User: Which surface of the target does this antibody Fv cover? The target is a STAS domain-containing protein from Sporomusaceae.

Target: MSIWVKADSQQVYINISGDVFTEHIELLQSSLLEHLYYGYRRIVLNMNDVRNFDHNGLAMLRFVRERFAKYGGVIILEDAKGHVGEF

Starting Fv: VH: QVQLQQSGPGLVKPSQTLSLTCAISGDSVSARFAIWNWIRQSPSRGLEWLGRIYYFLRWNNDYALSVKSRITINPDTSKNQFSLQLNSVTPEDTAVYYCARNSESPDQFADIWGQGTLVTVSS VL: DIQMTQSPSSLSASVGDRVTITCRASQTISAALAWYQQKPGKAPKLLIYAADDLASGVPSRFSGSGSGTDFTLTISSLQPEDFATYYCQQDSSRPTFGQGTKVEIK

This is the structural model for those sequences.
């Protein structure tokens, strides 16, 4: 898994690529929650270049989305390959 | 576990600078998922958040609008402390001053408080 | 800044009573609200965070509810150690506190 992060004062852009397996999910969750902790409320997560996405990754994204929503935040997926489907 | 110990003078003359320090044990001032706050309490104003610092990619400061022109909060990584400086004080700055740490992620509310320091601004 | 208004400013209650304290924000804060308890001469103690999440070591008789602008702290059966002042705080933006609610013995 490769990850690239760009942030401005309004939102965070995260691009992930390659294979996202169980071992990568904890790292991605920690990164998403760290941004929430420090006050970022809007993340655009680009998954268009992901080849494989573990079912545990979907559960993690739903958990993090719920944590963001509690503080009025959102996670926006760019997922042209439909790895996550309904989000 | 994490403990906060405050120090600084309890009496400051009007127009001078109020200076306090908060020594941290059990964690680093630059730790991930840590936000370090100064908060004061007086009978006339109640609880008032003054500002915070934290390390995320770089050192970040955020100050209450009511004191923004007069306040500075700095880390000292070598002593594992953070400080409060409030310039040009008046008797309205008389309060008990607290340092406080926010809880770990995803919690963002202060769960660890220093003992409090009464600072009186008087001639 | 977001203004936080608590109601009532004070109340008198007996051990065993159900106590309800409200907090209103001047604009939406979603669920970014905490409740603190403070006893004389001591620092505030966190009770509730994220509007309804109980802080570690806090008795289950304490509960929080609300989202948006209107929030409630409830003590289901008041105990002798619960006579204190209670504060709400928002962290949707620069933190601000309510003015406090003093809970006194009747």
């Amino acid at each position: 898994m490769s990850i690239w992060v760009k942030a401005d004062s309004q939102q965070v852009y995260i691009n992930i690529s390659g294979d996202v397996f169980t071992e990568h999910i904890e790292l991605l969750q920690s990164s998403l929650l760290e941004h929430l902790y420090y006050g970022y409320r809007r993340i655009v997560l680009n998954m268009n270049d992901v080849r494989n996405f573990d079912h545990n990754g979907l559960a993690m994204l739903r958990f993090v989305r719920e944590r963001f929503a509690k503080y009025g935040g959102v996670i926006i997926l760019e997922d042209a390959k439909g790895h996550v489907g309904e989000f | 576990q994490v403990q906060l110990q405050q120090s600084g003078p309890g009496l400051v003359k009007p127009s001078q600078t109020l200076s306090l320090t908060c020594a941290i044990s059990g964690d680093s001032v630059s730790a991930r998922f840590a936000i370090w706050n100064w908060i004061r309490q007086s009978p006339s104003r109640g609880l008032e958040w003054l500002g915070r610092i934290y390390y995320f990619l770089r050192w970040n400061n955020d100050y209450a609008l009511s004191v923004k022109s007069r306040i500075t909060i700095n880390p000292d990584t070598s002593k594992n402390q953070f400080s409060l400086q409030l310039n040009s004080v008046t008797p309205e700055d008389t309060a008990v001053y607290y340092c406080a740490r926010n809880s770990e992620s995803p919690d963002q509310f202060a769960d660890i408080w220093g003992q409090g320091t009464l600072v009186t601004v008087s001639s | 800044d977001i203004q936080m208004t608590q109601s009532p400013s004070s109340l008198s209650a007996s051990v065993g009573d159900r106590v309800t304290i409200t907090c209103r924000a001047s604009q939406t804060i979603s669920a970014a609200l905490a409740w603190y308890q403070q006893k004389p001469g001591k620092a505030p103690k966190l009770l509730i965070y994220a509007a309804d999440d109980l802080a570690s070591g806090v008795p289950s008789r304490f509960s929080g509810s609300g989202s948006g602008t209107d929030f409630t702290l409830t003590i289901s059966s008041l105990q002798p150690e619960d006579f204190a002042t209670y504060y709400c705080q928002q962290d949707s933006s620069r933190p601000t506190f309510g003015q406090g609610t003093k809970v006194e013995i009747k």

Reply: A mostly helical one. The heavy chain (HC) covers target E34, Y37, Y38 and their neighbours, while the light chain (LC) sits over K70 and Y71. All structures and binding effects here are computed predictions, not measurements. Binder residues carry HC or LC, and unprefixed residues are the target's. Numbering runs sequentially along each chain.

User: For binding to the target, is the LC S30F mutant an upgrade or a downgrade?

Reply: A predicted upgrade, and it becomes the baseline, the best design so far. The serine in CDR-L1 rests against Y71, and phenylalanine extends that contact to G72. The ring probably helps by covering more surface where the helix ends.

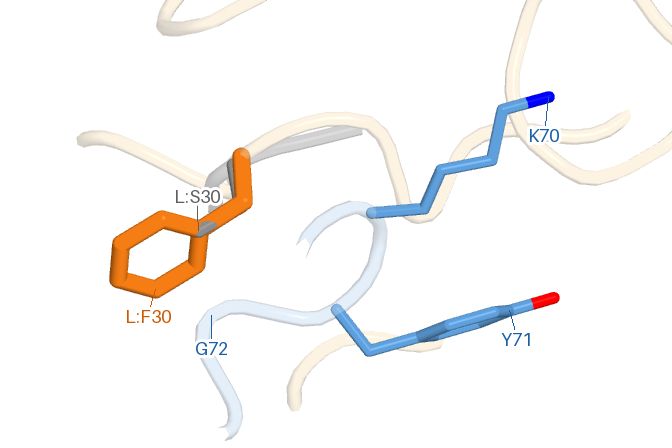
LC S30F beside K70, Y71 and G72, with the old side chain gray, the new one orange and target residues blue. Only one of the repeated predictions is pictured each time, with dashes for its possible hydrogen bonds; the discussion ignores those that don't recur across predictions.

User: Tell me what HC E104F with LC A50T does to affinity.

Reply: Raises it, in the prediction, so both edits join the baseline. The CDR-H3 glutamate has no stable partner, whereas phenylalanine lies against target L33 and Y37. In CDR-L2, threonine keeps alanine's contacts with K70 and Y71 and adds a hydrogen bond to R67. LC A32 also gains a backbone bond with K70. Either edit could account for the gain.

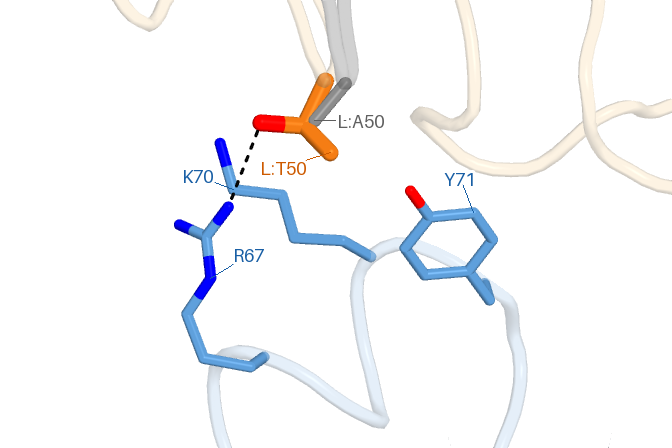
LC A50T with target R67, K70 and Y71.

User: Is the mutant with HC F56Y, HC F109S and LC F30W going to bind worse?

Reply: Yes, it is predicted to. The CDR-H2 tyrosine keeps phenylalanine's packing and adds a hydrogen bond to H35, tryptophan still covers Y71 and G72, and HC 109 has no lasting target contact either way. Some bonds form elsewhere, but HC F104 leaves target L33, and backbone bonds from HC N102 to Y37 and LC T50 to K70 disappear. No single edit can be blamed.

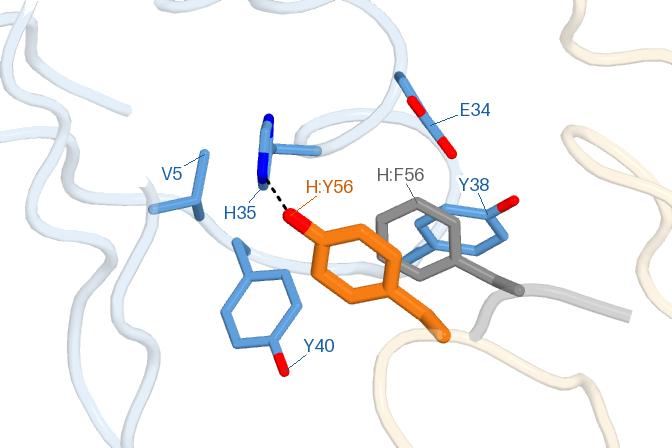
HC F56Y with target E34, H35, Y38 and Y40.

User: Tell me whether HC L57S, HC S105V and HC F109Y together affect binding.

Reply: They seem to: predicted binding improves, and all three enter the baseline. None of these positions, HC 57 in CDR-H2 or the others in CDR-H3, holds a consistent target contact before or after, so the contacts don't explain the gain.

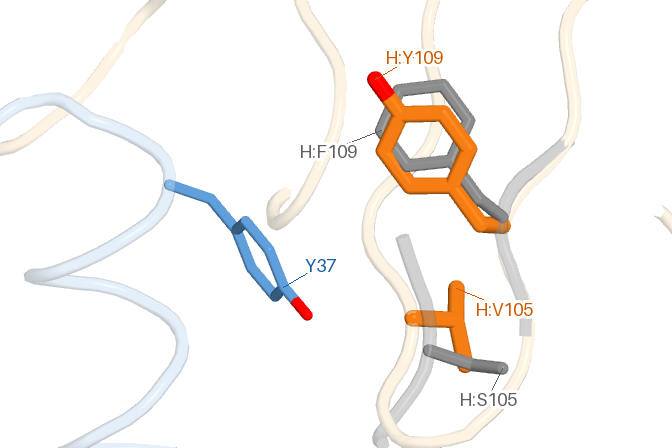
HC F109Y and HC S105V with target Y37.

User: Is HC F33R with HC F104L an upgrade or a downgrade?

Reply: A computed downgrade. In CDR-H1, arginine keeps phenylalanine's contact with E34 and backbone bond to Y38, and adds a hydrogen bond to target S30. Leucine still meets Y37 and also reaches E34. However, HC A34 loses its backbone bond to Y38. The new contacts may not make up for that bond and the missing rings.

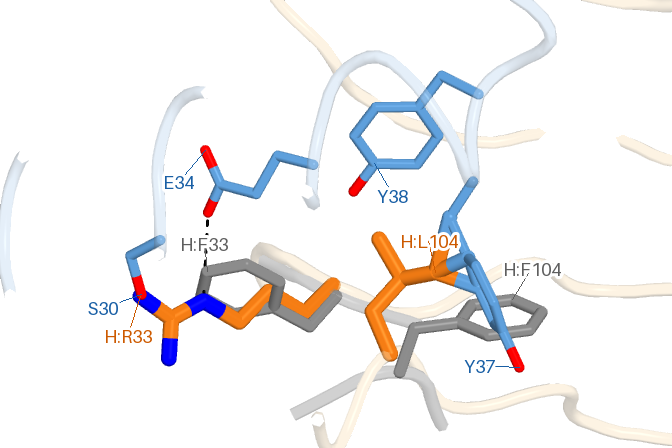
HC F33R and HC F104L with target S30, E34, Y37 and Y38.

User: Tell me what HC R32A with LC D91G does to affinity.

Reply: Lowers it sharply, by prediction. Alanine gives up the CDR-H1 salt bridge to E34 and only grazes Y38, while glycine in CDR-L3 drops aspartate's faint contacts with R41 and Y71. The Fv shifts, gaining a salt bridge from HC D107 to R41 but losing backbone bonds to Y38 and K70. That suggests the E34 bridge is an anchor, though glycine's flexibility could also matter.

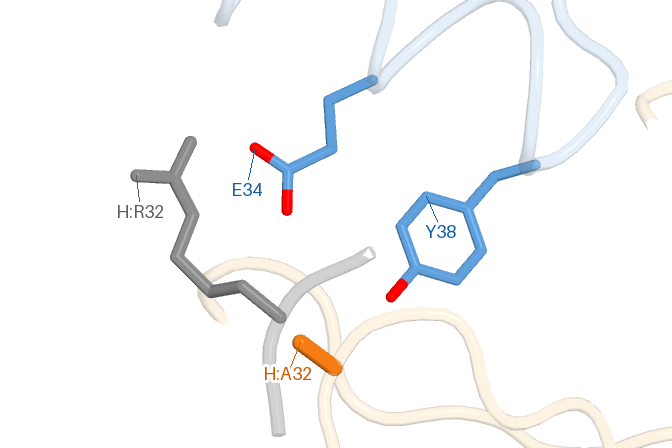
HC R32A with target E34 and Y38.

User: Is the mutant with HC F104E and LC D91E going to bind worse?

Reply: Yes, worse in the model. Returning HC 104 to glutamate reduces its packing against Y37 to a glancing touch. LC 91 just brushes R41 and Y71 with either acid. Losing the ring is the likelier cause, even though HC F33 picks up contact with Y37.

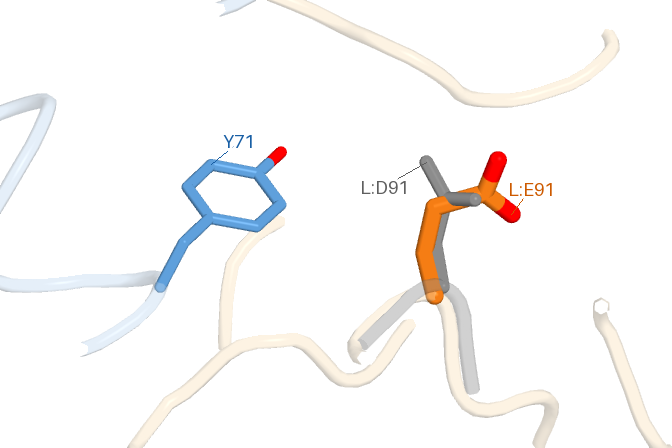
LC D91E with target Y71.

User: Tell me whether HC F33L, LC A32E and LC T50Y together affect binding.

Reply: They seem to: predicted binding weakens greatly. The original residues hold E34 and Y38 on the HC side, and R67, K70 and Y71 on the LC side. The mutant cannot be placed reliably, so its contacts are unknown. Larger LC side chains might crowd the close approach to K70.

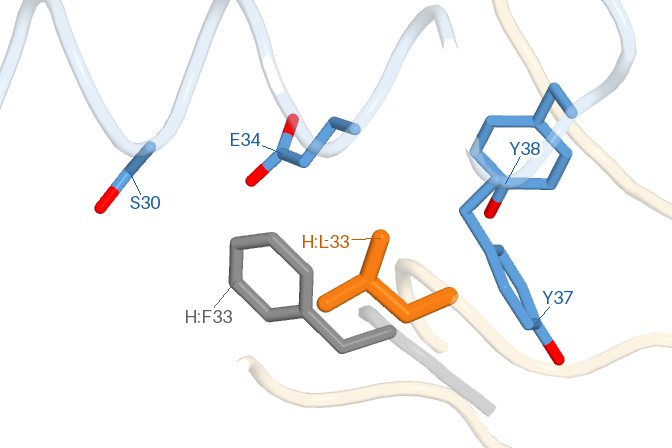
HC F33L with target S30, E34, Y37 and Y38.

User: Is HC F33N with LC T50W and LC D53E an upgrade or a downgrade?

Reply: A large predicted downgrade. Asparagine trades packing against E34 for Y37. Tryptophan bonds to Y71 but lacks threonine's hydrogen bonds to R67 and K70. Glutamate loses the salt bridges that LC D53 makes with R67 and K70, and the LC D52 bridge to K70 goes too. Keeping the charge appears insufficient, at least beside a bulky neighbour.

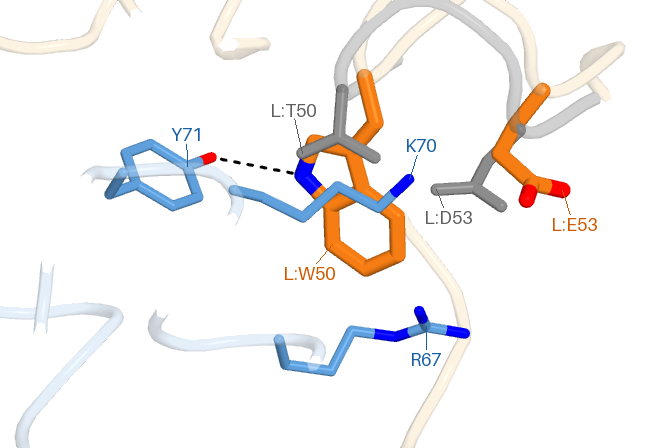
LC T50W and LC D53E with target R67, K70 and Y71.

User: Tell me what LC I29P does to affinity.

Reply: It is expected to lower it steeply. This CDR-L1 isoleucine only skims K70, and proline makes no stable contact. Yet LC A32 and LC T50 lose their backbone bonds to K70, and HC A34 loses its bond to Y38. Proline restricts the backbone and lacks an amide hydrogen, so it probably distorts a loop that positions other residues.

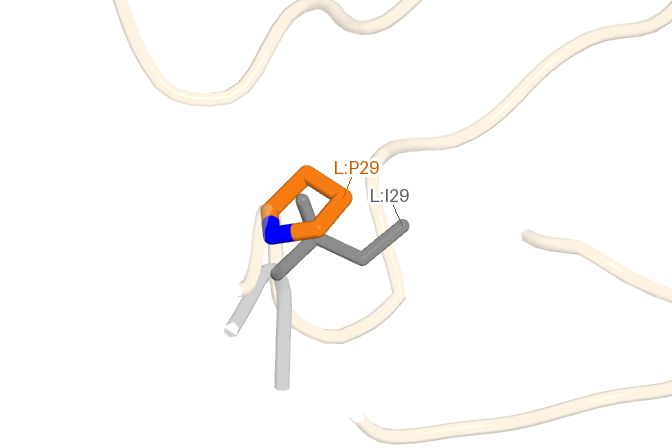
LC I29P, with no target residue near enough to draw.

User: Is the mutant with HC F33M, LC A32V and LC D53N going to bind worse?

Reply: Yes, far worse, as modelled. Methionine keeps phenylalanine's contacts and adds Y37. Valine stays against Y71 but loses alanine's backbone bond with K70, and neutral asparagine cannot form aspartate's salt bridges. LC T50 also loses part of its hold, so much of the damage seems to lie around K70.

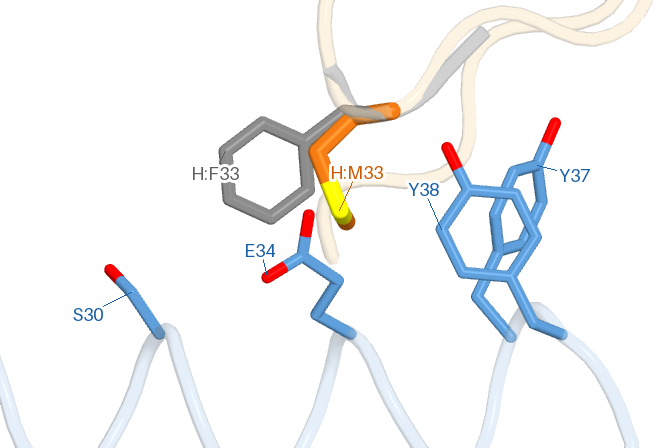
HC F33M with target S30, E34, Y37 and Y38.

User: Tell me whether HC R32Y with HC F104L affects binding.

Reply: It seems to: computed binding weakens. Tyrosine replaces the E34 salt bridge with marginal contact at E34 and Y38, while leucine stays against Y37. The lost charge pair is a plausible cause, though leucine may contribute.

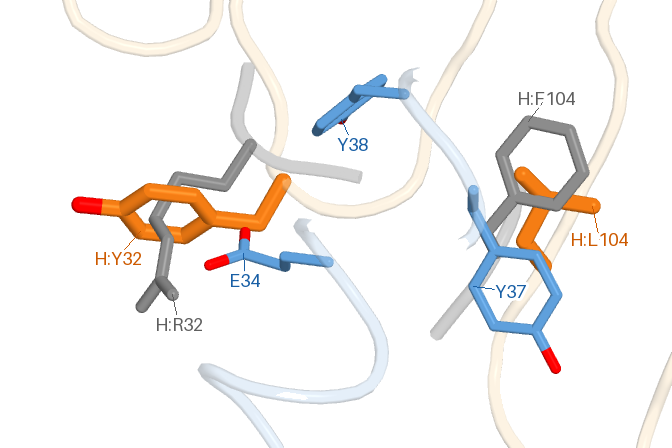
HC R32Y and HC F104L with target E34, Y37 and Y38.

User: Is the LC Y49R mutant an upgrade or a downgrade?

Reply: A predicted downgrade. This framework tyrosine grazes R67, and arginine grazes Y71 instead. Such slight contacts explain little, but a positive charge may be unwelcome near R67 and K70.

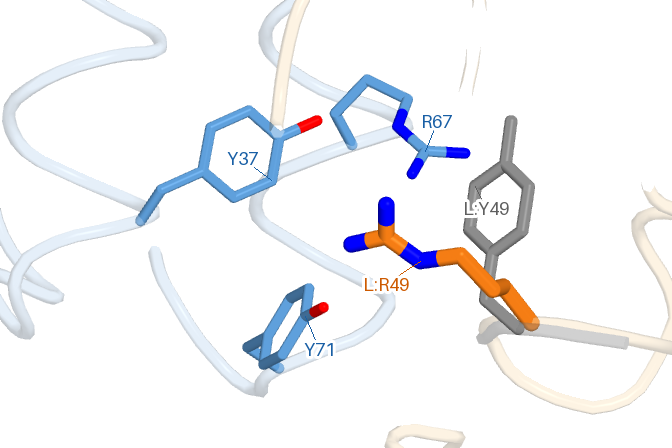
LC Y49R with target Y37, R67 and Y71.

User: Tell me what HC R32Y, HC F104L and LC D52Y together do to affinity.

Reply: Predicted affinity falls a long way. HC Y32 hydrogen-bonds to E34 in place of the salt bridge, and leucine hardly reaches Y37. LC Y52 loses aspartate's bridge to K70, and LC D53 lets go of R67. The same HC edits cost less without LC D52Y, which points to that aspartate mattering.

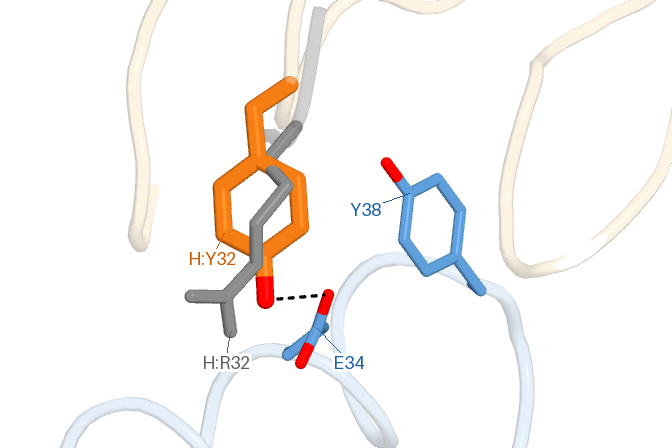
HC R32Y with target E34 and Y38.

User: Is the mutant with HC F33L and LC Y49H going to bind worse?

Reply: Yes, worse by prediction. Leucine preserves the contact with E34 and backbone bond to Y38, and histidine brushes R67 as tyrosine does. The contacts leave this drop unexplained.

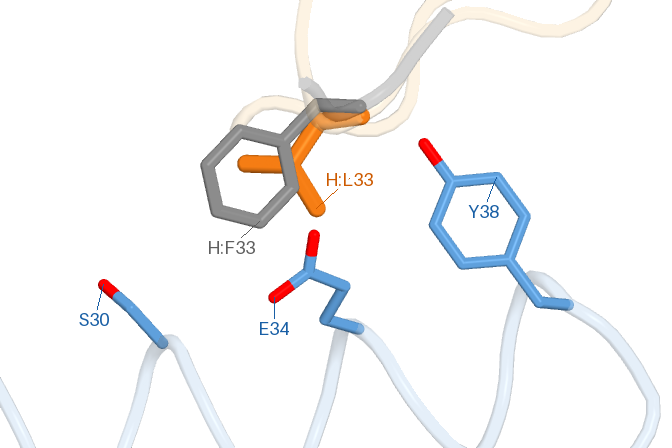
HC F33L with target S30, E34 and Y38.

User: Which design comes out best, and what does this target want from a binder?

Reply: The baseline carrying LC S30F, LC A50T, HC L57S, HC E104F, HC S105V and HC F109Y. It is predicted to bind far better than the start, with a confidently modelled interface.

Final Fv: VH: QVQLQQSGPGLVKPSQTLSLTCAISGDSVSARFAIWNWIRQSPSRGLEWLGRIYYFSRWNNDYALSVKSRITINPDTSKNQFSLQLNSVTPEDTAVYYCARNSFVPDQYADIWGQGTLVTVSS VL: DIQMTQSPSSLSASVGDRVTITCRASQTIFAALAWYQQKPGKAPKLLIYTADDLASGVPSRFSGSGSGTDFTLTISSLQPEDFATYYCQQDSSRPTFGQGTKVEIK

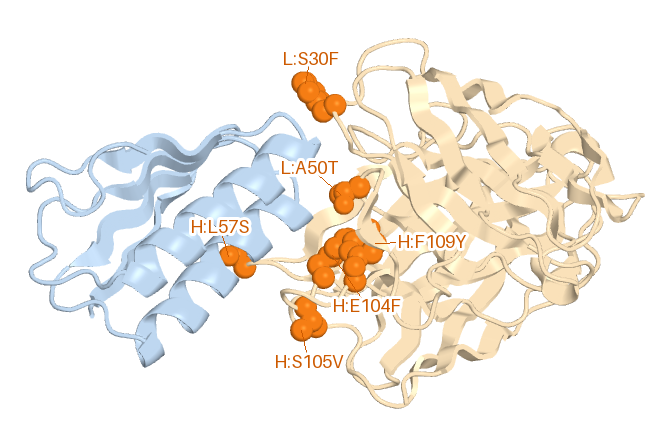
The final complex, with the target pale blue, the binder pale orange and side chains that differ from the start as orange spheres.

The predictions favor aromatic rings against the target's tyrosines: LC F30 at Y71, HC F104 at Y37, and HC Y54 and HC F56 at Y38. Of these, only LC F30 has its benefit isolated. They also favor matched charges, with HC R32 facing E34, LC D52 facing K70, and LC D53 facing R67 and K70. Compact residues at LC 31, 32 and 50 seem to suit the backbone bonding around K70, with LC T50 also reaching R67. HC 33 is best left as phenylalanine, although its replacements all come alongside other edits.

The predictions disfavor removing those charge pairs, adding bulk at LC 32 or 50, proline at LC 29 and arginine at LC 49. An added contact is no guarantee of better predicted binding, particularly when backbone bonds to Y38 or K70 are lost along the way.